# Side-chain changes in an antibody Fv designed against KhpA

The target was the RNA-binding protein KhpA from Bifidobacteriaceae.

Target sequence (residues cited without a prefix): MLAQAVEHLIKNIVDFPDDVSVKSHENARGELIRVRVNPEDIGRVIGRNGRTANAVRTVIQAISDHKVRVDIMDVRK

Starting Fv (heavy chain H: and light chain L:, each numbered sequentially): VH: QVELVQSGAEVKKPGESLKISCKGSGYTFTDYIIGWVRQAPGKGLEWMGEINLLASSTEYSPSFQGQVTISADKSISTAYLQWSSLKASDTAMYYCARRDYSRPAPAYWGQGTLVTVSS VL: DIALTQPASVSGSPGQSITISCTGTSSDDIDDEDISWYQQHPGKAPKLMIYEVSKRPSGVSNRFSGSKSGNTASLTISGLQAEDEADYYCSSLSFSILAEVFGGGTKLTVL

Folding the sequences together gives this model.
């Protein structure tokens, strides 16, 4: 649910949406959402001074009924 | 060659403020994450928190949230750990460590800064 | 409330293999992407020996290997040598607090 929302948001920001992958791990106390993007998209997803990434985190936390950590990273190798 | 060089040992009294530093060289400072790890004398390692220089964000272990401040000055490639009011229980070795943005484990560690807090 | 449980000590003779375990609690699973092992000699900074469960950084001997089964990660040191005598720490992301945690550490003695 939240992972699908994050995936949707990120795919609409990036130049290489087919390279976006999202993995979620959650338990009774919280959820970690790991987003990987094409290396050429990492700057677009993070935004100037982290503004875009922090906005995504804020929106996702605001609609969540539990603690959520969103890690946005590229895939290398 | 990647290096993390920490500021020198500190001897302080309870209630004093302190800011210790970790200067990175040999790499692009703003592409990485700097974490801070505490080791009390004779004890194990404790992750305190980290600053993501690429995303301009910080994360703290719940045990240290509100107890310390992690910051950086990108213009001099330096991360900081600071206390507004030291306690005797803050006596420990403090390490900074750099991890790749895309990898969870730090491969490069500073030499450590010994902080001693006693009256 | 969050712990990675390691044995306090392990010992072995030169040339033997030993294994150090690292087990998460029932309220928190060990992350299959974020399991690492560190070696620390007295007075020195920790050294990364294993990351991402089983990967070795450049310059780390292939005598060191990592694995995971269920909620337990393992560090195996084959061909034990005197210089392997050190403290060893595992680390993983704790999903209870959404932060990295270290195990309590294991002192390896080479007899």
């Amino acid at each position: 649910m939240l992972a699908q929302a994050v995936e949707h948001l990120i795919k609409n920001i990036v130049d290489f949406p087919d390279d976006v992958s999202v993995k979620s791990h959650e338990n009774a106390r919280g959820e970690l959402i790991r987003v990987r993007v094409n290396p050429e998209d990492i700057g677009r997803v993070i935004g100037r001074n982290g503004r875009t990434a922090n906005a995504v985190r804020t929106v996702i936390q605001a609609i969540s009924d539990h603690k959520v950590r969103v890690d946005i990273m590229d895939v290398r190798k | 060659q990647v290096e993390l060089v920490q500021s020198g040992a500190e001897v302080k009294k309870p209630g004093e403020s302190l800011k210790i530093s970790c200067k990175g060289s040999g790499y692009t400072f703003t592409d990485y994450i700097i974490g801070w790890v505490r080791q009390a004398p004779g004890k194990g390692l404790e992750w305190m928190g980290e600053i993501n220089l690429l995303a301009s964000s910080t994360e703290y272990s719940p045990s240290f949230q509100g107890q310390v401040t992690i910051s950086a000055d990108k213009s001099i490639s330096t991360a900081y750990l600071q206390w507004s009011s030291l306690k005797a229980s803050d006596t420990a070795m403090y390490y900074c460590a750099r991890r790749d943005y895309s990898r969870p484990a730090p491969a490069y560690w500073g030499q450590g800064t010994l902080v001693t807090v006693s009256s | 409330d969050i712990a990675l449980t390691q044995p306090a000590s392990v010992s072995g003779s030169p040339g033997q293999s030993i294994t150090i375990s690292c087990t998460g609690t029932s309220s928190d699973d060990i992350d299959d992407e974020d399991i690492s092992w560190y070696q620390q000699h007295p007075g020195k900074a920790p050294k990364l020996m294993i990351y991402e469960v089983s990967k070795r950084p450049s310059g780390v001997s292939n005598r060191f290997s990592g694995s995971k089964s269920g909620n337990t990660a393992s560090l195996t040191i084959s061909g034990l040598q005197a210089e392997d005598e050190a403290d060893y720490y595992c680390s993983s992301l704790s999903f209870s607090i959404l932060a990295e945690v270290f195990g309590g550490g294991t002192k390896l003695t080479v007899l």

All structures and binding effects were computed and would need to be confirmed by experiment.

## 1. H:Pro106Leu

H:Pro106Leu ranked about level with the starting design, which was retained. Neither side chain at this CDR-H3 position consistently reached the target. L:Glu33 lost its salt bridges to Lys23 and Arg34 without evident cost.

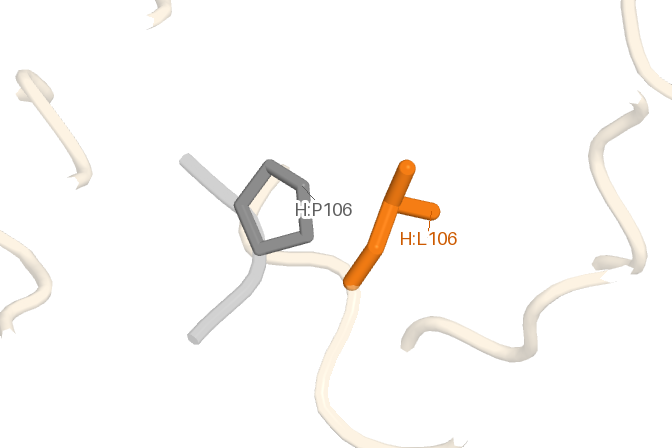
H:Pro106Leu, with the old side chain gray and the new orange; target residues, blue in close-ups, are too distant to appear. Dashes in these pictures mark polar contacts in a single prediction; the description keeps to bonds found in a majority of the models.

## 2. H:Ala55Asp/H:Arg103Lys

H:Ala55Asp/H:Arg103Lys left predicted affinity essentially unchanged and was not kept. In CDR-H2, where alanine had only grazed the target, aspartate lay against Asn54 and formed a salt bridge with Arg57. In CDR-H3, lysine gave up the arginine's contact with the similarly charged Lys77. Gains and losses may have cancelled.

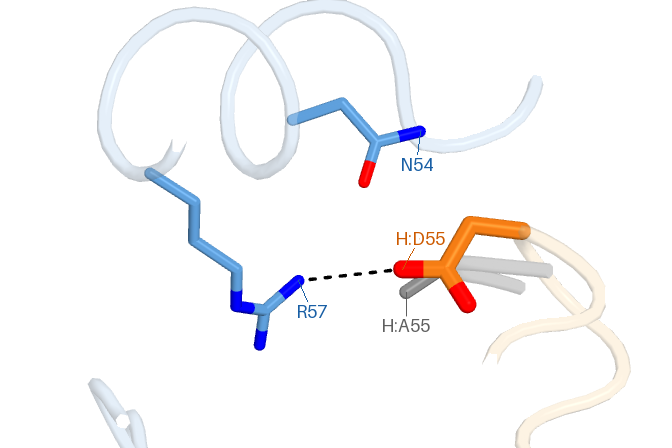
H:Ala55Asp beside Asn54 and Arg57, with the old binder overlaid on the new pose.

## 3. H:Leu54Ile/L:Leu98Pro

Predicted affinity decreased with H:Leu54Ile/L:Leu98Pro. H:Leu54 had rested on Ile46, while L:Leu98 in CDR-L3 had contacted Lys67 and made a backbone hydrogen bond to Arg69. The variant could not be placed reliably. Proline restricts the backbone and lacks an amide hydrogen, but either change could have been responsible.

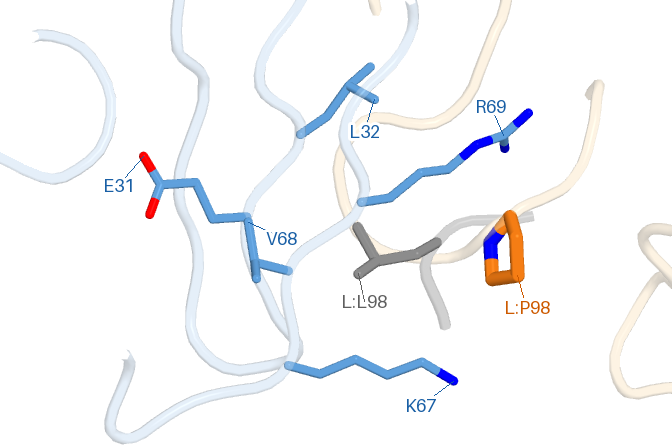
L:Leu98Pro near Glu31, Leu32, Lys67, Val68 and Arg69.

## 4. L:Asp31Gln/L:Glu33Gln

L:Asp31Gln/L:Glu33Gln was expected to be a weaker binder. In CDR-L1, L:Asp31 had paired with Arg34, and L:Glu33 with Lys23, Arg34 and Arg36. No dependable pose emerged, plausibly because neutral glutamines cannot form salt bridges with this basic patch on the target's strands.

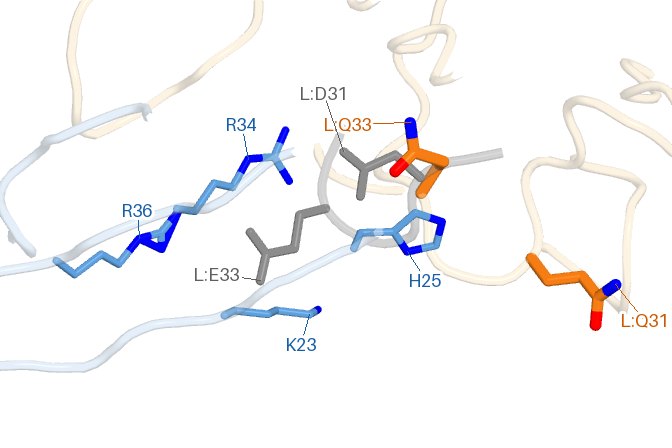
L:Asp31Gln/L:Glu33Gln overlaid on the earlier pose, with Lys23, His25, Arg34 and Arg36.

## 5. H:Arg99Asp/L:Ala99Gln

H:Arg99Asp/L:Ala99Gln ranked worse. H:Arg99 had sat near the like charge of Arg69, which L:Ala99 only brushed. Reversing the charge might have relieved repulsion, so the old contacts did not explain the result, and the new pose was uncertain.

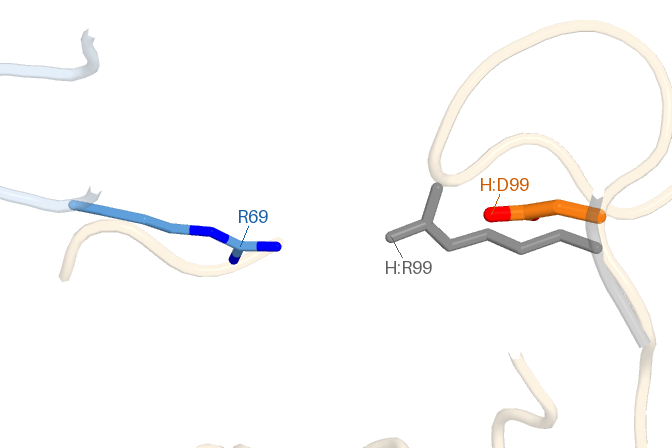
H:Arg99Asp beside Arg69.

## 6. H:Ala55Glu/L:Leu93Phe

With H:Ala55Glu/L:Leu93Phe, predicted affinity increased, making this the best design so far. Glutamate replaced alanine's glancing contacts with packing against Ile46 and a salt bridge to Arg57, both on target helices. L:Phe93 contacted Leu32, as leucine had. Backbone hydrogen bonds also appeared from H:Tyr101 to Asp74 and from H:Ser102 to Arg36 and Asp74. Glutamate's greater reach may suit this site better than aspartate's, although neither was tested alone.

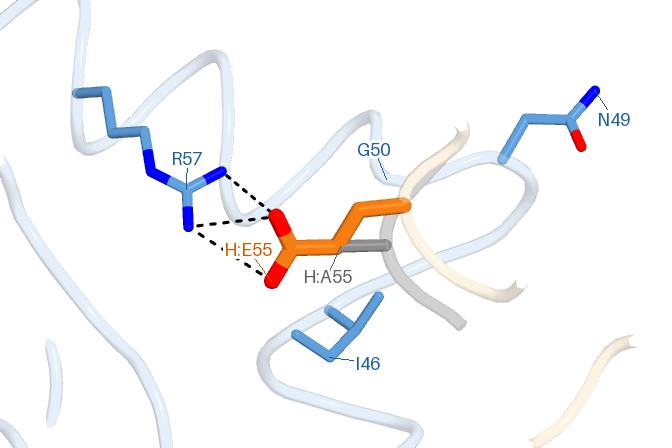
H:Ala55Glu among Ile46, Asn49, Gly50 and Arg57.

## 7. H:Asp100Tyr/L:Asp31Glu

H:Asp100Tyr/L:Asp31Glu ranked worse than variant 6. Tyrosine gave up a salt bridge to Arg76 for a marginal contact with Asp74. L:Glu31 lost the bridge to Arg34 despite keeping its charge, suggesting that length mattered there. The newly gained CDR-H3 backbone hydrogen bonds also disappeared.

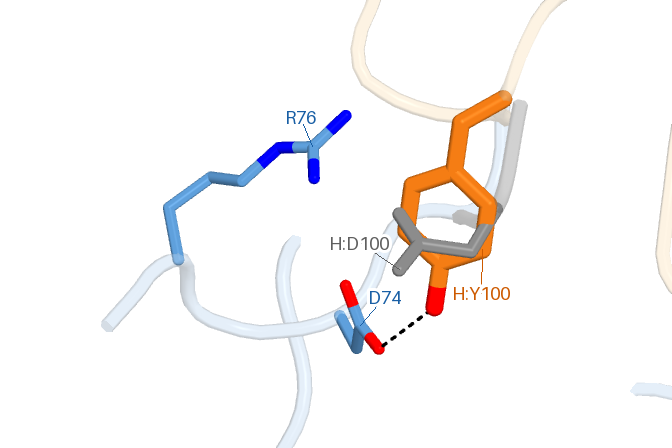
H:Asp100Tyr with Asp74 and Arg76.

## 8. H:Leu54Ser/H:Ser102Glu

Predicted affinity decreased sharply for H:Leu54Ser/H:Ser102Glu, and its placement was unreliable. Serine removed the hydrophobic side chain that had covered Ile46. H:Ser102 had lain against Arg76 and bonded to Arg36 and Asp74, so glutamate may have been crowded there or repelled by Asp74.

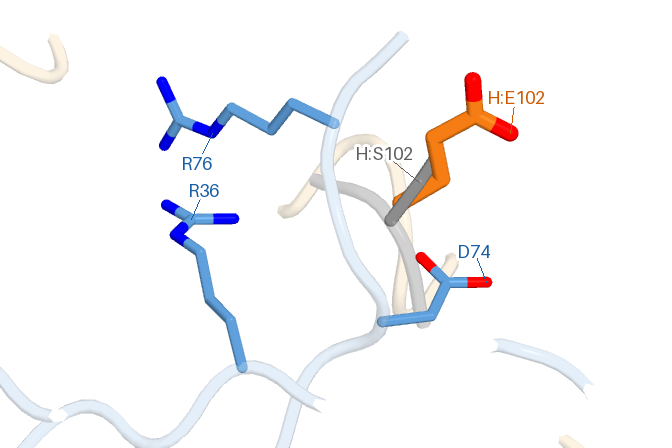
H:Ser102Glu near Arg36, Asp74 and Arg76.

## 9. H:Ser102Ala/L:Glu33Phe

H:Ser102Ala/L:Glu33Phe was expected to bind more weakly and yielded no clear pose. Alanine could in principle preserve serine's backbone hydrogen bonds, whereas phenylalanine could not replace the salt bridges to Lys23 and Arg36. The lost charge was therefore the likelier cause, though unproven.

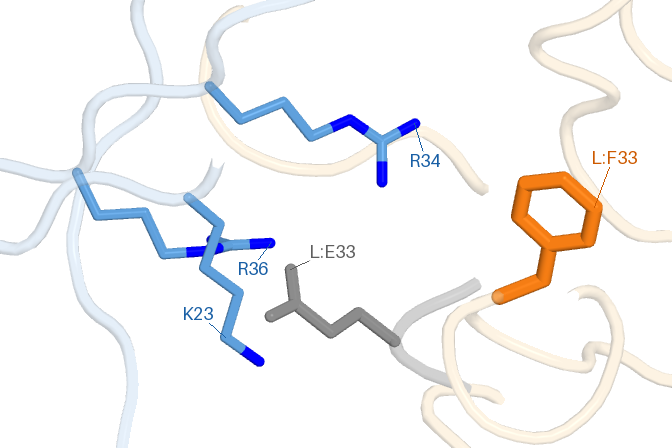
L:Glu33Phe superimposed on the earlier pose, with Lys23, Arg34 and Arg36.

## 10. L:Phe93Met/L:Leu98Phe

L:Phe93Met/L:Leu98Phe ranked better and replaced variant 6 as the best design so far. Whereas L:Leu98 had only skimmed Arg69, phenylalanine spread across His25, Asn27, Gly30, Glu31 and Leu32 and made a backbone hydrogen bond to Arg69. L:Met93 no longer contacted Leu32. The pose shifted, pairing L:Glu52 with Arg76 and breaking the backbone bonds of H:Tyr101 and H:Ser102. The ring's broad packing probably helped outweigh those losses.

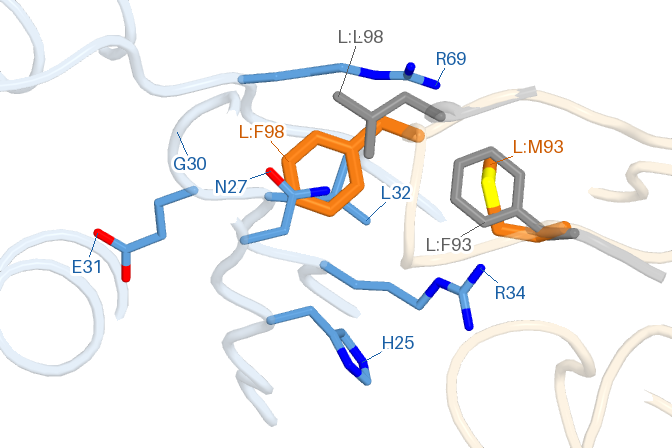
L:Phe93Met/L:Leu98Phe with His25, Asn27, Gly30, Glu31, Leu32, Arg34 and Arg69.

## 11. H:Ser102Pro/L:Phe98Asn

H:Ser102Pro/L:Phe98Asn was expected to be a much weaker binder. Serine had hydrogen-bonded to Asp74, and phenylalanine had covered the surface between His25 and Leu32. The new contacts could not be established, but proline may have distorted CDR-H3, and the small, polar asparagine offered less packing surface.

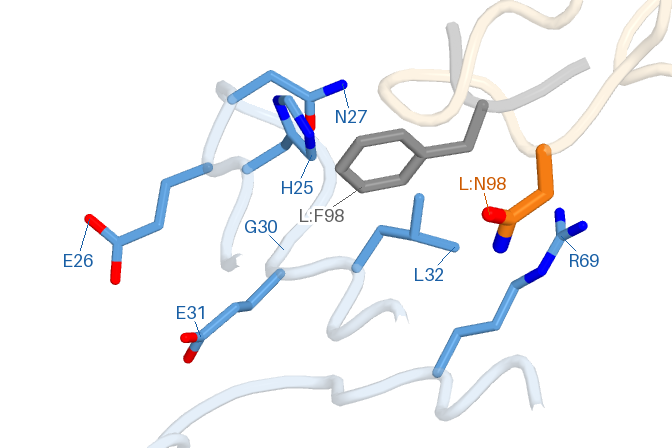
L:Phe98Asn overlaid on the earlier pose, near His25, Asn27, Leu32 and Arg69.

## 12. H:Glu55Ala/L:Phe98Leu

H:Glu55Ala/L:Phe98Leu ranked far worse. Alanine made a backbone hydrogen bond to Asn54 but lost the Ile46 contact and the Arg57 salt bridge. Leucine stayed on the loop around Gly30, yet lost His25 and the backbone bond to Arg69. New salt bridges elsewhere, including H:Glu50 to Arg69, apparently did not compensate.

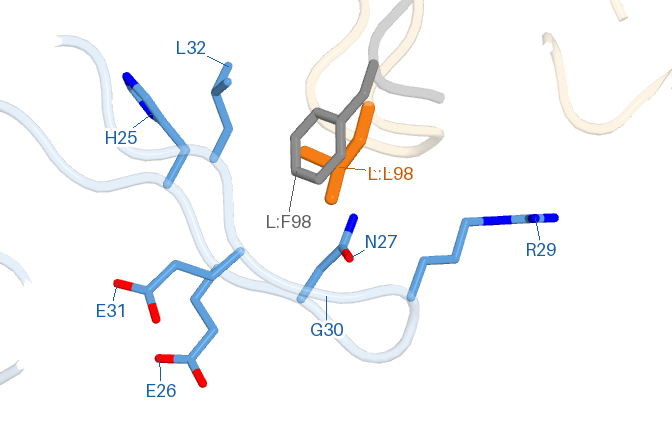
L:Phe98Leu beside His25, Asn27, Arg29, Gly30 and Leu32.

## 13. L:Ile97Ser

L:Ile97Ser decreased predicted affinity. Isoleucine had only grazed Asn27 and Arg29, and serine scarcely reached Lys67, so the effect was probably indirect. The binder shifted, separating L:Glu52 from Arg76 and bringing H:Arg99 near the positive charge of Arg69.

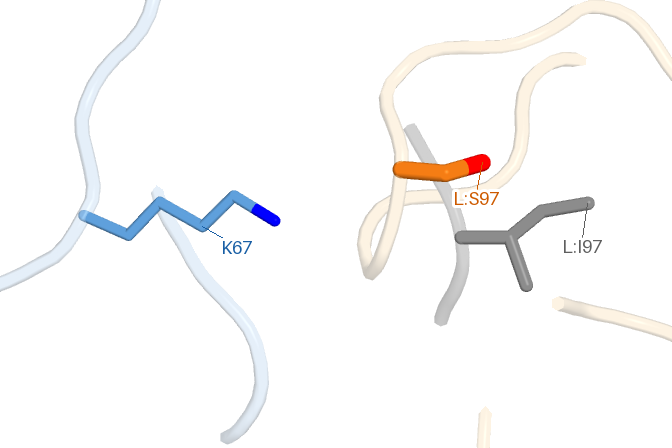
L:Ile97Ser near Lys67, with the old binder overlaid on the new pose.

## 14. L:Lys55Ile/L:Phe98Leu

L:Lys55Ile/L:Phe98Leu ranked worse than variant 10. Neither residue at L:55 in CDR-L2 made a lasting target contact. Leucine kept the backbone bond to Arg69 but missed His25 and Asn27, again pointing to the value of the larger ring. The steeper decline in variant 12, which shared this leucine, suggested that H:Glu55 also contributed.

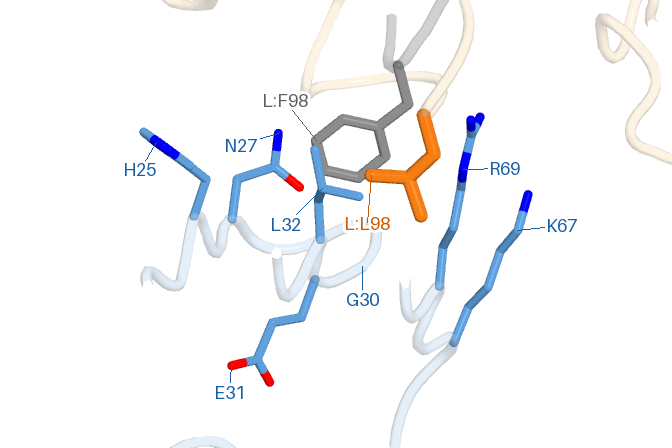
L:Phe98Leu with His25, Asn27, Leu32, Lys67 and Arg69.

## 15. L:Phe98Lys

Predicted affinity decreased greatly with L:Phe98Lys. Lysine left the surface between His25 and Leu32 and lay against the similarly charged Arg69 in a shifted pose. This single change isolated the importance of L:98, with lost packing and repulsion the likely causes.

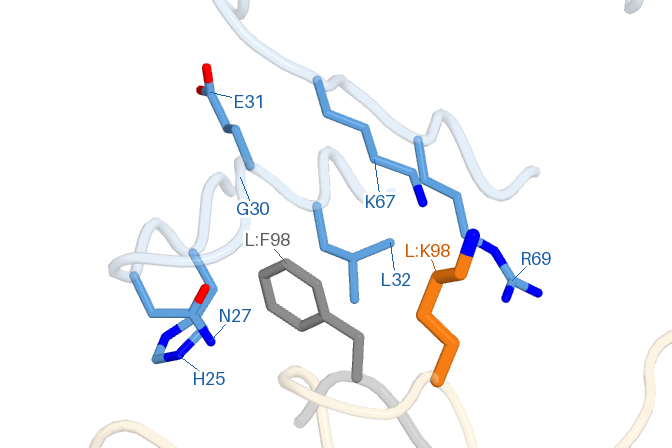
L:Phe98Lys near His25, Asn27, Leu32, Lys67 and Arg69.

## 16. H:Ser102Gly

H:Ser102Gly was expected to be a stronger binder than variant 10 and became the best design so far. Serine's packing and hydrogen bond with Asp74 gave way to a direct bond between the two backbones. Glycine's flexibility and lack of a side chain may have let CDR-H3 fit this target strand more closely. Arg76 lost its bridge to L:Glu52 but gained packing from H:Arg103 and a hydrogen bond from L:Lys55 to its backbone.

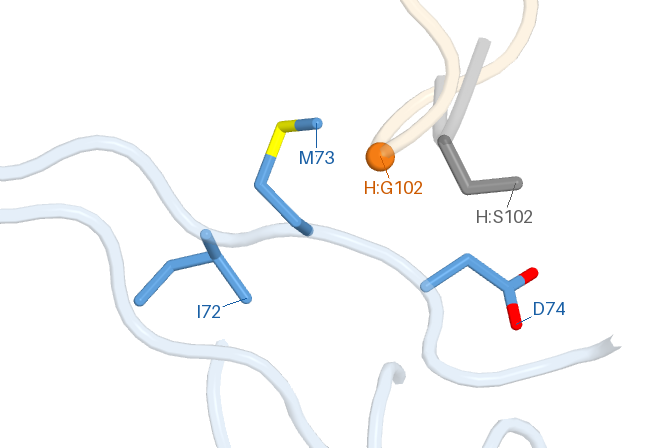
H:Ser102Gly alongside Ile72, Met73 and Asp74.

## 17. L:Glu33Tyr/L:Phe98Asn

L:Glu33Tyr/L:Phe98Asn ranked far worse and gave no trustworthy pose. It removed both the charge that paired with Lys23, Arg34 and Arg36 and the ring spanning His25 to Leu32. Both losses probably mattered, but their shares could not be separated.

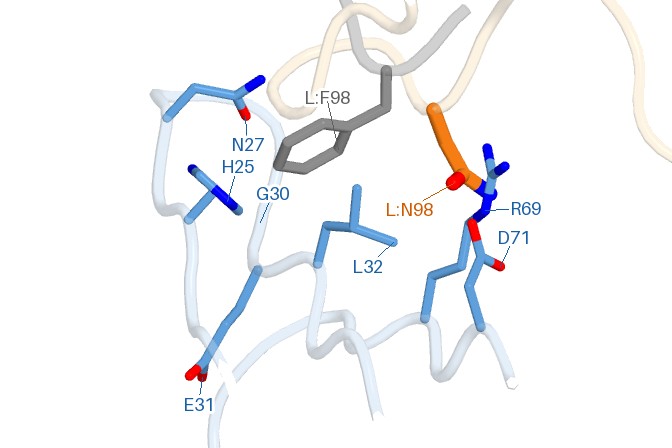
L:Phe98Asn superimposed on the earlier pose, with His25, Asn27, Leu32, Arg69 and Asp71.

## Final design and predicted preferences

Variant 16 was the best overall and ranked far better than the starting design. It carried H:Ala55Glu/H:Ser102Gly/L:Leu93Met/L:Leu98Phe, and its interface was predicted with confidence.

Final sequence: VH: QVELVQSGAEVKKPGESLKISCKGSGYTFTDYIIGWVRQAPGKGLEWMGEINLLESSTEYSPSFQGQVTISADKSISTAYLQWSSLKASDTAMYYCARRDYGRPAPAYWGQGTLVTVSS VL: DIALTQPASVSGSPGQSITISCTGTSSDDIDDEDISWYQQHPGKAPKLMIYEVSKRPSGVSNRFSGSKSGNTASLTISGLQAEDEADYYCSSMSFSIFAEVFGGGTKLTVL

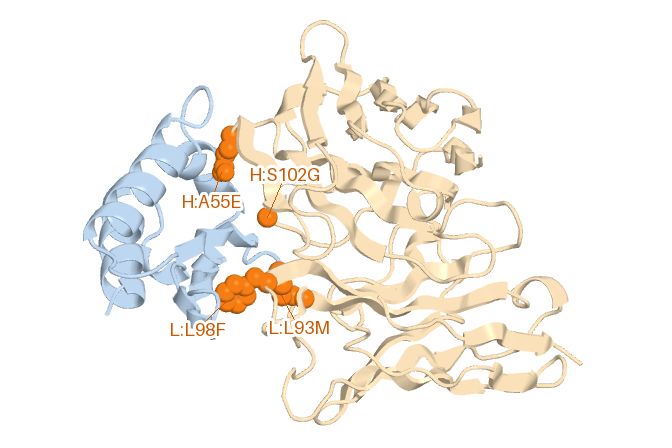
The final complex, with KhpA pale blue, the binder pale orange and side chains differing from the start as orange spheres.

The predictions favored an aromatic ring at L:98 over the surface from His25 to Leu32, and glycine at H:102 against the Asp74 backbone. Single changes supported both, as well as isoleucine over serine at L:97. Paired changes pointed to acidic residues facing the basic patches: L:Asp31 and L:Glu33 toward the Lys23, Arg34 and Arg36 cluster, and H:Glu55 toward Arg57. Hydrophobic packing came from H:Leu54 and H:Tyr101 around Ile46 and from L:Phe95 on His25 and Leu32, although H:Tyr101 and L:Phe95 were never varied.

The predictions disfavored smaller or positively charged residues at L:98. On the less direct evidence of paired changes, they also argued against neutralizing the CDR-L1 acids, lengthening L:Asp31, replacing H:Leu54, or putting glutamate or proline at H:102.